Minibinder design against a Bacillota bis(5'-nucleosyl)-tetraphosphatase

A loop phenylalanine, set between a proline and an isoleucine, was the most distinctive residue of this site on the asymmetrical bis(5'-nucleosyl)-tetraphosphatase from Bacillota. The binder was a 69-residue, three-helix protein. All structures and all reported effects on binding came from computation, not experiment.

Target sequence: MKKEKSCGAIIFQWKKDELQFLVLKMQLGHFSFPKGHVEKDETEKETALREIKEETNLEVFIDTNFRKVITYSPFIGILKDVVFFVALYEKGEIIVQKEEVSEAFWLNEKETLNVLTHESDKECFKEALLYIKQHYQKGVNYHVFSN

Starting binder: SRAERVFEEFAKILELNKQRRINGKADYSDIFYAARKTVKANGLSEEEEKEFFKLLMKRLDEFVEIAKQ

This is the structural model for those sequences.
Amino acid sequence: MKKEKSCGAIIFQWKKDELQFLVLKMQLGHFSFPKGHVEKDETEKETALREIKEETNLEVFIDTNFRKVITYSPFIGILKDVVFFVALYEKGEIIVQKEEVSEAFWLNEKETLNVLTHESDKECFKEALLYIKQHYQKGVNYHVFSN
Amino acid sequence: SRAERVFEEFAKILELNKQRRINGKADYSDIFYAARKTVKANGLSEEEEKEFFKLLMKRLDEFVEIAKQ
Repeated sequence: MKKEKSCGAIIFQWKKDELQFLVLKMQLGHFSFPKGHVEKDETEKETALREIKEETNLEVFIDTNFRKVITYSPFIGILKDVVFFVALYEKGEIIVQKEEVSEAFWLNEKETLNVLTHESDKECFKEALLYIKQHYQKGVNYHVFSN
Repeated sequence: SRAERVFEEFAKILELNKQRRINGKADYSDIFYAARKTVKANGLSEEEEKEFFKLLMKRLDEFVEIAKQ
């Protein structure tokens, strides 16, 4: 059994007093969060930052205190872990990596749950949402608290 | 061509795992990651890599059309 790891994040922002989340529609029609494979010598956070920049062009603050792992087998003989953090959107306009991503959307809580393809992503999102609501308030500059 | 031969071996893997894509277990990024590993493992040149991915994209378009049925 070969092992693979991907890292990504559930990216959020406040817009019009509402939490919004960045959701990708993949070229094959599935909806998920930005993520990608760990490359040589990267930490999980470095991987998530690089993949988010590559797939969406966004700059974010990653909060590693929320960390959830989804495990599945993408091909016979391979076991893959996907590590999700949460990330506060900072700046940038969405520009998707067209080879893999069809579109990207800022969706509210209800829309996000409705469109996500995989139940494991929905379960991760519910936990992330609880974490975000407990630890973040709109209008606060969280860069002051990160290291 | 060498690209065609390497691609046809990779395509067998795609067929063996077709149900995983239909059931939503594997996604597009998994296919691209495996394809890049295949290209590197076989030492394909830049020109051969372009041909390989052209064949892959054609095959993925066929998979999407079949899945809609």

At the start, binder helices 1 and 2 met the phenylalanine, target Phe75, while helices 2 and 3 reached target Leu28. Each round made two replacements in the template, the best design so far, and was compared with it.

Round 1. R21Y with T38A ranked far better and became the template. On helix 1, Arg21 had made no steady contact, whereas Tyr21 hydrogen-bonded to the backbone of target Pro74. Binder Ile31 also gained packing on target Phe75. Position 38 stayed off the interface, so the tyrosine was the likelier contributor, though it was not tested alone.

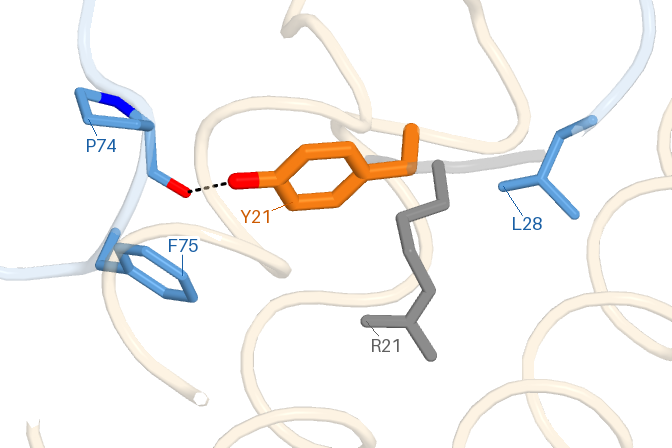
R21Y near target Leu28, Pro74 and Phe75, with the old side chain gray, the new one orange and target residues blue. These views use one predicted model apiece and draw its polar contacts as dashes; the description keeps to bonds found in a majority of the models.

Round 2. Y28N and L60M ranked far worse and were dropped. Asn28 on helix 2 kept the tyrosine's contacts with target Leu28 and His30, adding Met26 and a hydrogen bond to the His30 backbone. Met60 on helix 3 still met target Leu28. Binder Tyr21, however, traded its Pro74 bond for one to target His30. Losing that bond or the aromatic surface at position 28 may have outweighed the gains.

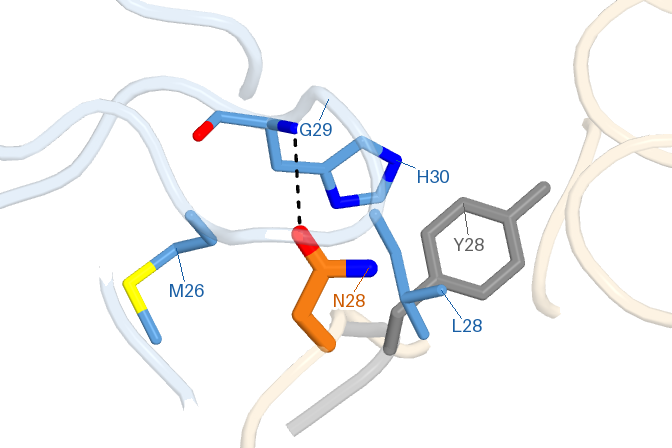
Y28N beside target Met26, Leu28, Gly29 and His30.

Round 3. With L16K and D61Y, the design ranked better, and both were carried forward. Asp61 on helix 3 had only grazed target Leu28; Tyr61 packed against it and hydrogen-bonded to the Gln27 backbone. A ring plausibly suited the leucine better than a carboxylate. Position 16 remained marginal to target Ile76, while binder Arg20 and Asp30 gained packing on target Pro74 and Lys80, respectively.

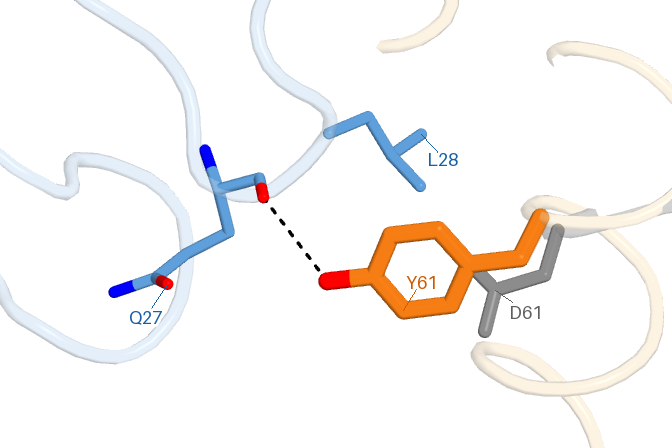
D61Y beside target Gln27 and Leu28.

Round 4. The pair K25L and E62G ranked far worse, leaving the template unchanged. Loop position 25 only brushed target Tyr72 with either side chain, and position 62 had no steady contact. The packing just gained by binder Arg20 and Asp30 disappeared. Direct contacts explained little, though glycine may have loosened helix 3.

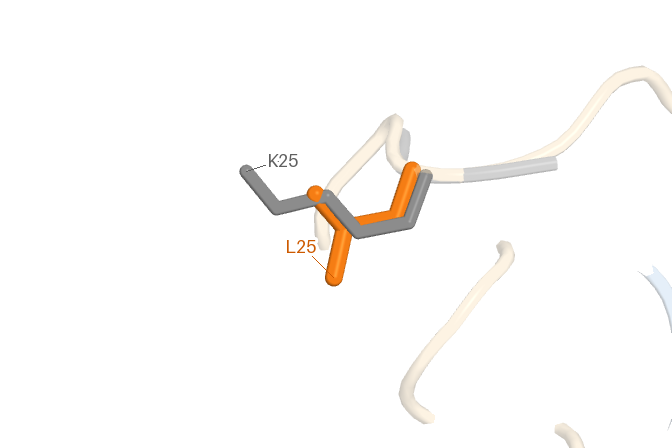
K25L, with no target residue close enough to be drawn.

Round 5. N23K plus A26P ranked far worse and was set aside. Position 23 stayed clear of the target. In the binder loop, Ala26 had rested on target Tyr72, but Pro26 merely skimmed His30 and His118. The hydrogen bonds from binder Gly24 to target His118 and from Tyr21 to target Pro74 were lost, suggesting that proline had reshaped the loop.

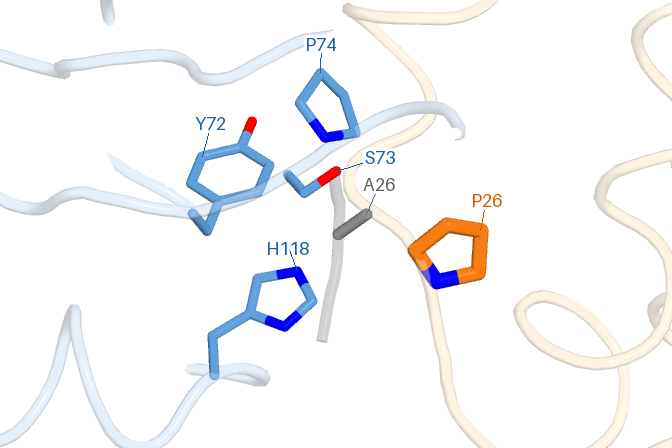
A26P near target Tyr72, Ser73, Pro74 and His118.

Round 6. S29G and Y61N ranked far worse, so the template stood. Asn61 lost the tyrosine's bond to target Gln27 and scarcely reached Leu28, much like the original aspartate. A short polar side chain seemed unable to cover this patch. Ser29 had made only glancing contacts, but glycine could have destabilized helix 2.

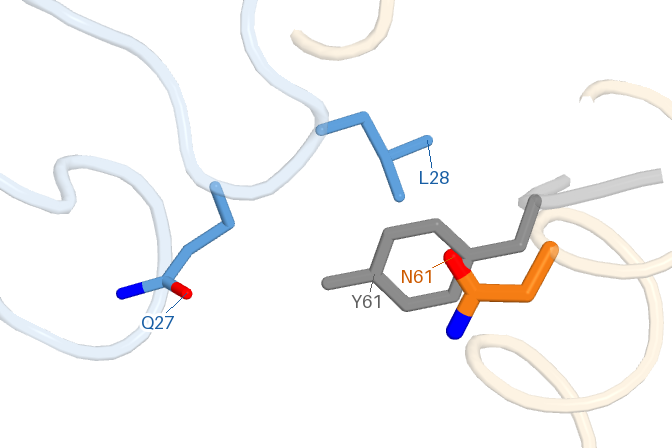
Y61N beside target Gln27 and Leu28.

Round 7. Together, R20Y and A26M ranked far worse and were discarded. Arg20 on helix 1 had hydrogen-bonded to both the backbone and side chain of target Ser73. Tyr20 kept the packing on Pro74 and Phe75 but neither bond, probably lacking arginine's reach and multiple donors. Met26 lay on target Phe75 instead of Tyr72, and binder Tyr21 lost its backbone partner.

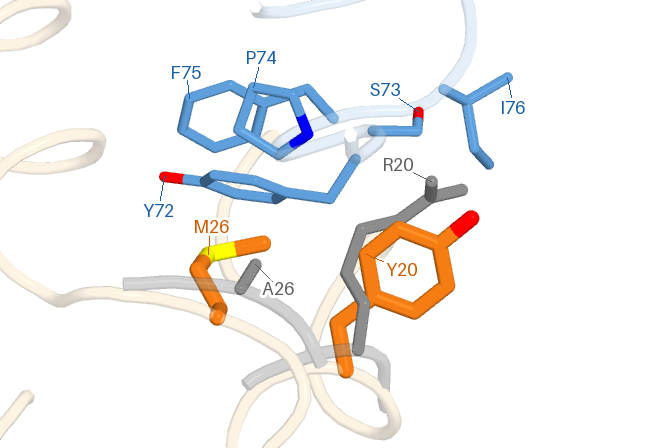
R20Y and A26M along target Tyr72, Ser73, Pro74, Phe75 and Ile76.

Round 8. The variant carrying K16Y and Y21F ranked worse and was not kept. Tyr16 on helix 1 packed on target Ile76, which lysine had hardly reached. Phe21, lacking a hydroxyl, gave up the bond to target Pro74 and settled on Phe75. The added hydrophobic contact apparently did not repay that loss.

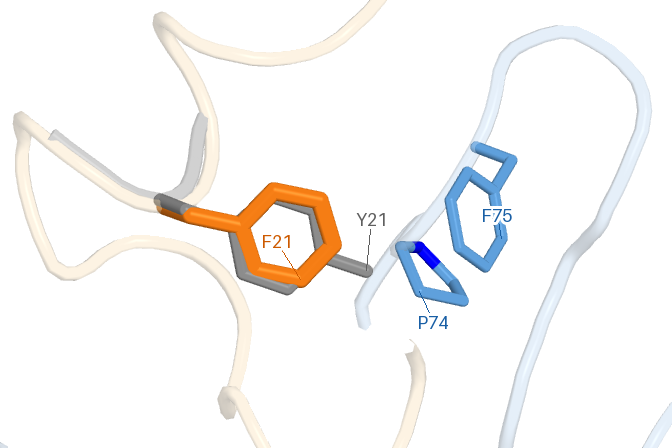
Y21F beside target Pro74 and Phe75.

Round 9. A34V with Y61F ranked worse, and the template remained. Val34 on helix 2 packed on target Phe75 as alanine had. Phe61 still covered target Leu28 but could not bond to Gln27. This suggested a role for the hydroxyl, although valine's bulk and poorer helix preference could also have mattered.

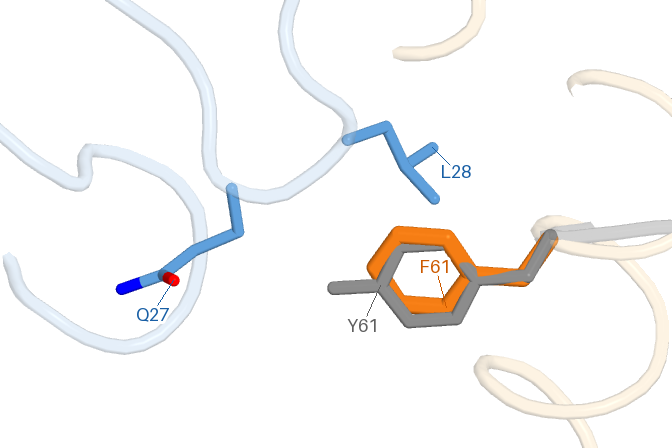
Y61F beside target Gln27 and Leu28.

Round 10. Combining S29H and L60G gave a design that ranked worse and went no further. Unlike the peripheral serine, His29 packed on target Met26 and Lys35 and hydrogen-bonded to Glu55 and the Lys35 backbone. Gly60 surrendered most of the leucine's contact with target Leu28, and binder Tyr21 lost its bond to target Pro74. These losses may have masked any benefit from histidine.

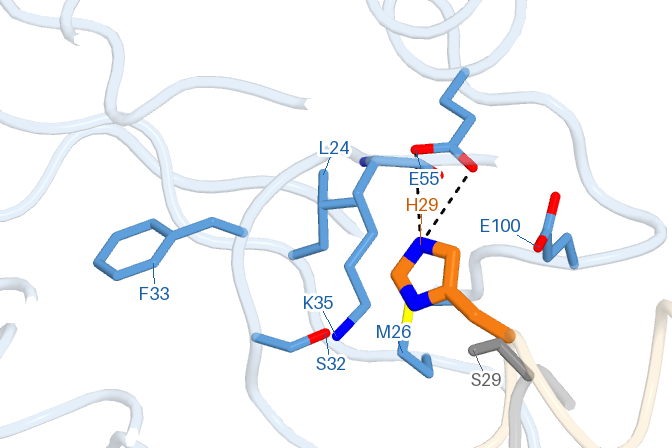
S29H among target residues including Met26, Lys35, Glu55 and Glu100.

Round 11. K25G and F32Y ranked far worse; neither was retained. Phe32 on helix 2 had spanned target Leu28 and Glu100, whereas the more polar Tyr32 left the leucine and lay against Glu99 and Glu100. Gly25 lost lysine's faint touch on target Tyr72. Binder Arg20, Tyr21 and Ala26 also lost contacts around target Tyr72 and Pro74, perhaps because the binder loop had become more flexible.

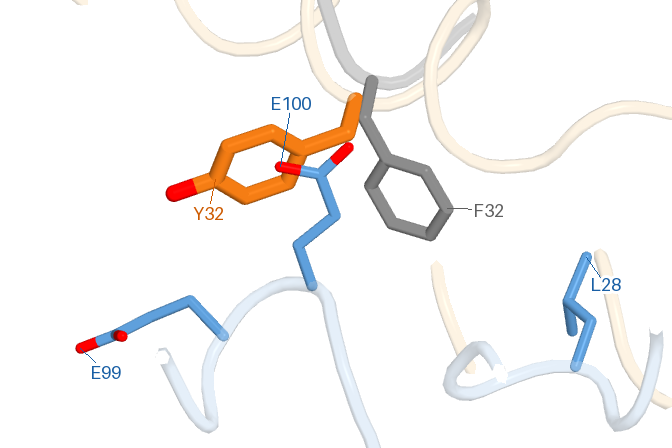
F32Y near target Leu28, Glu99 and Glu100.

Round 12. Y33P alongside R36A ranked far worse and was rejected. The binder adopted a different pose, with Pro33 on target Thr117, whereas Tyr33 had packed on His37. Ala36 could not replace arginine's salt bridge to target Glu100. Both that loss and a proline within helix 2 were plausible causes.

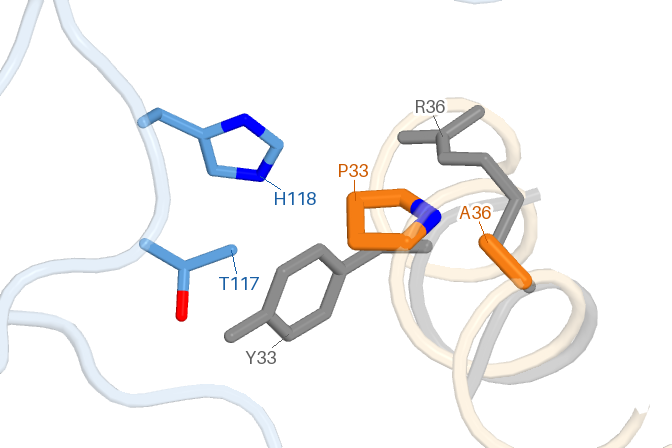
Y33P and R36A with target Thr117 and His118, the old binder laid onto the new pose.

Round 13. The replacements I13Q and V64M ranked worse and were left behind. Gln13 on helix 1 still met target Phe75, though with a more polar surface than isoleucine. Met64 on helix 3 largely lost valine's packing on target Leu28, and binder Tyr61 lost its bond to target Gln27. Compact hydrophobic residues seemed to fit better.

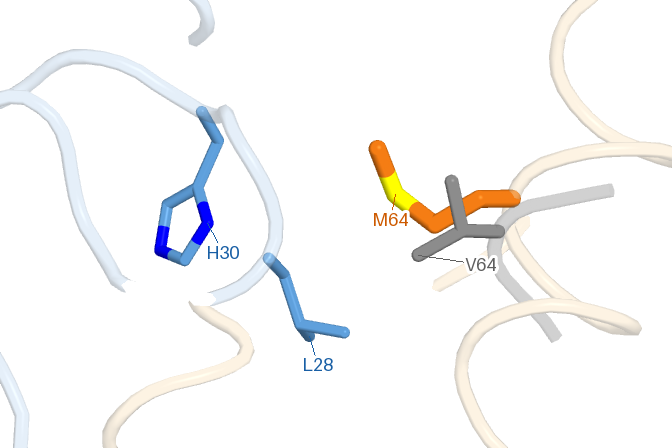
V64M near target Leu28 and His30.

Round 14. With Y28Q and Y33F, the design ranked far worse, so the template held. Gln28 hydrogen-bonded to the backbones of target Gln27, Leu28 and Glu100 but lost the tyrosine's packing on His30. Phe33 kept target His37 and added Glu4. As in round 2, an amide at position 28 came with new hydrogen bonds but also with the loss of binder Tyr21's bond to target Pro74.

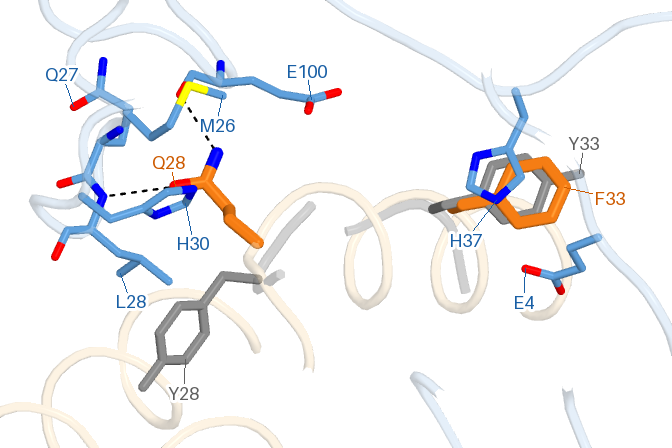
Y28Q and Y33F among target residues including Glu4, Gln27, Leu28, His30, His37 and Glu100.

Round 15. D30N and L60N ranked far worse and were abandoned. No reliable pose emerged, so new contacts could not be read. Asp30 on helix 2 had formed a salt bridge with target Lys80 and a hydrogen bond with Tyr72, despite the like charge of nearby Glu4. Asn30 removed the charge, while Asn60 put a polar group where leucine had covered target Leu28. Either could have been responsible.

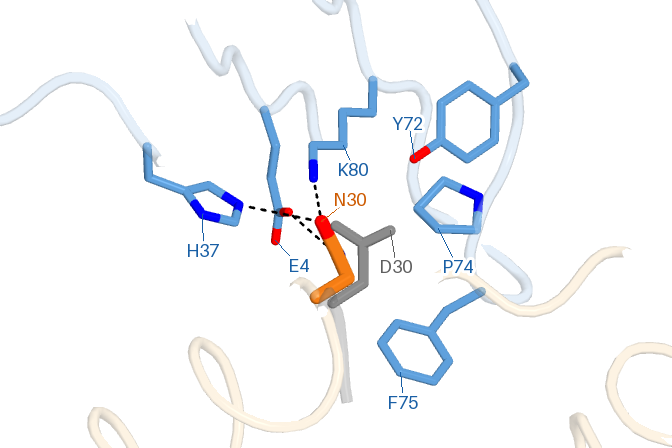
D30N with target Glu4, His37, Tyr72, Pro74, Phe75 and Lys80.

Round 16. Y21R with Y61D ranked far worse and was not adopted. The binder's placement became uncertain once it lost the tyrosines that had bonded to target Pro74 and Gln27. The starting design had found a pose with these same arginine and aspartate residues, however, so the lost contacts were not a full explanation.

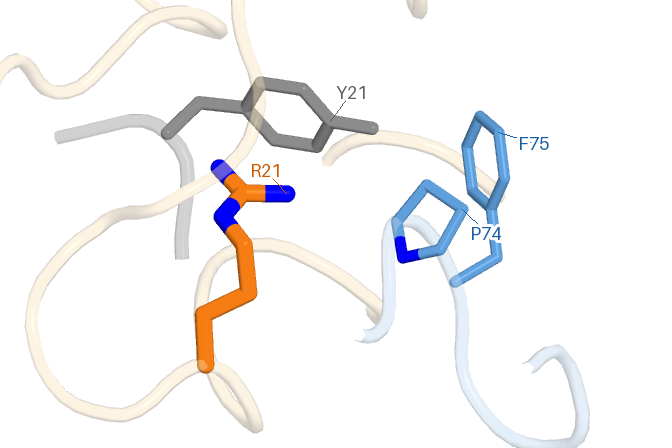
Y21R near target Pro74 and Phe75, the variant laid onto the earlier design's pose.

Round 17. D30H plus A34S ranked far worse, leaving the template in place. The model again gave no dependable pose. Histidine could not supply aspartate's negative charge to target Lys80, and serine added polarity where alanine had met target Phe75. Together with round 15, this pointed to the carboxylate, though neither round isolated it.

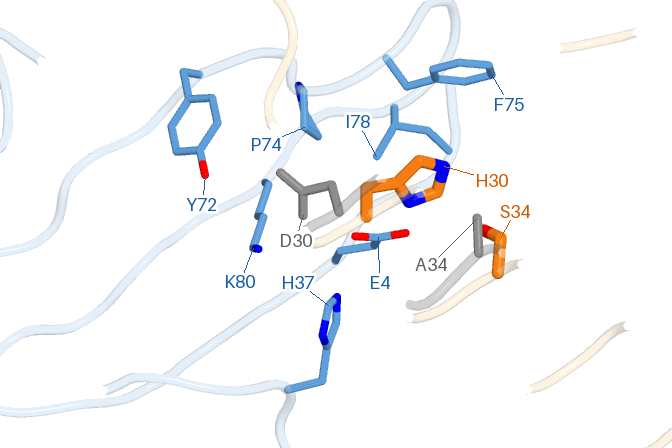
D30H and A34S among target residues including Glu4, Tyr72, Phe75 and Lys80.

Round 18. D27Y and Y33T ranked worse and were not carried forward. In the binder loop, Tyr27 exchanged aspartate's salt bridge to target Lys35 for packing on Lys35, Tyr72, His118 and Asp121, plus a hydrogen bond to Asp121. Thr33 still touched target His37. The lost charge pair or the smaller side chain at position 33 may have offset the broader contact.

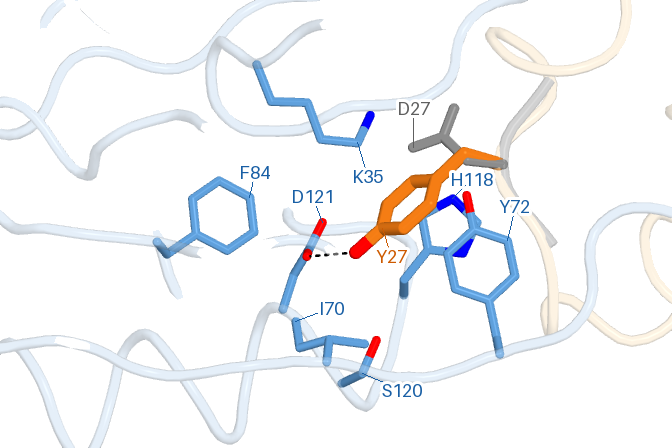
D27Y among target residues including Lys35, Tyr72, His118 and Asp121.

The best design overall came from round 3 and carried L16K, R21Y, T38A and D61Y. It ranked far better than the start, and its interface was predicted with confidence.

Final binder: SRAERVFEEFAKILEKNKQRYINGKADYSDIFYAARKAVKANGLSEEEEKEFFKLLMKRLYEFVEIAKQ

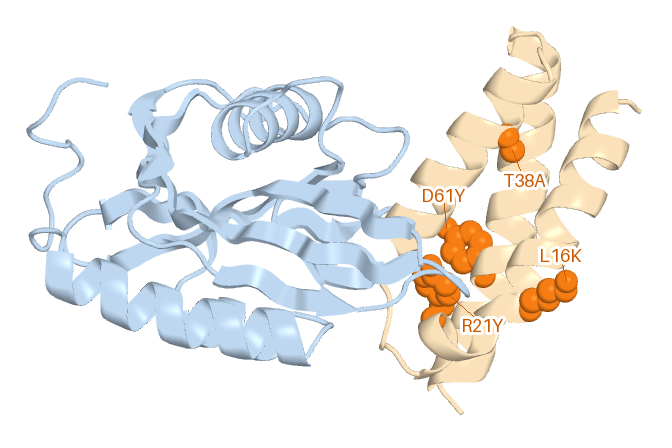
The whole final complex, with the target pale blue, the binder pale orange and side chains that differ from the start as orange spheres.

Since replacements came in pairs, preferences at single positions remained inferences. The predictions favored hydrophobic cover on two target residues: binder Ile13, Ile31 and Ala34 on Phe75, and binder Tyr28, Phe32, Met57, Leu60 and Val64 on Leu28. At the edges of these patches, they favored tyrosines at binder positions 21 and 61, each combining a ring for packing with a hydroxyl for the target backbone, at Pro74 and Gln27 respectively.

They also favored keeping binder Arg20 to hydrogen-bond with target Ser73, acidic residues at binder positions 27 and 30 opposite target Lys35 and Lys80, and binder Arg36 opposite target Glu100. The binder loop fared best unchanged, with Gly24 bonded to target His118 and Ala26 on target Tyr72. The predictions argued against introducing glycine or proline into the helices or that loop, placing short polar side chains against target Leu28, and trading an established backbone bond or salt bridge for extra packing.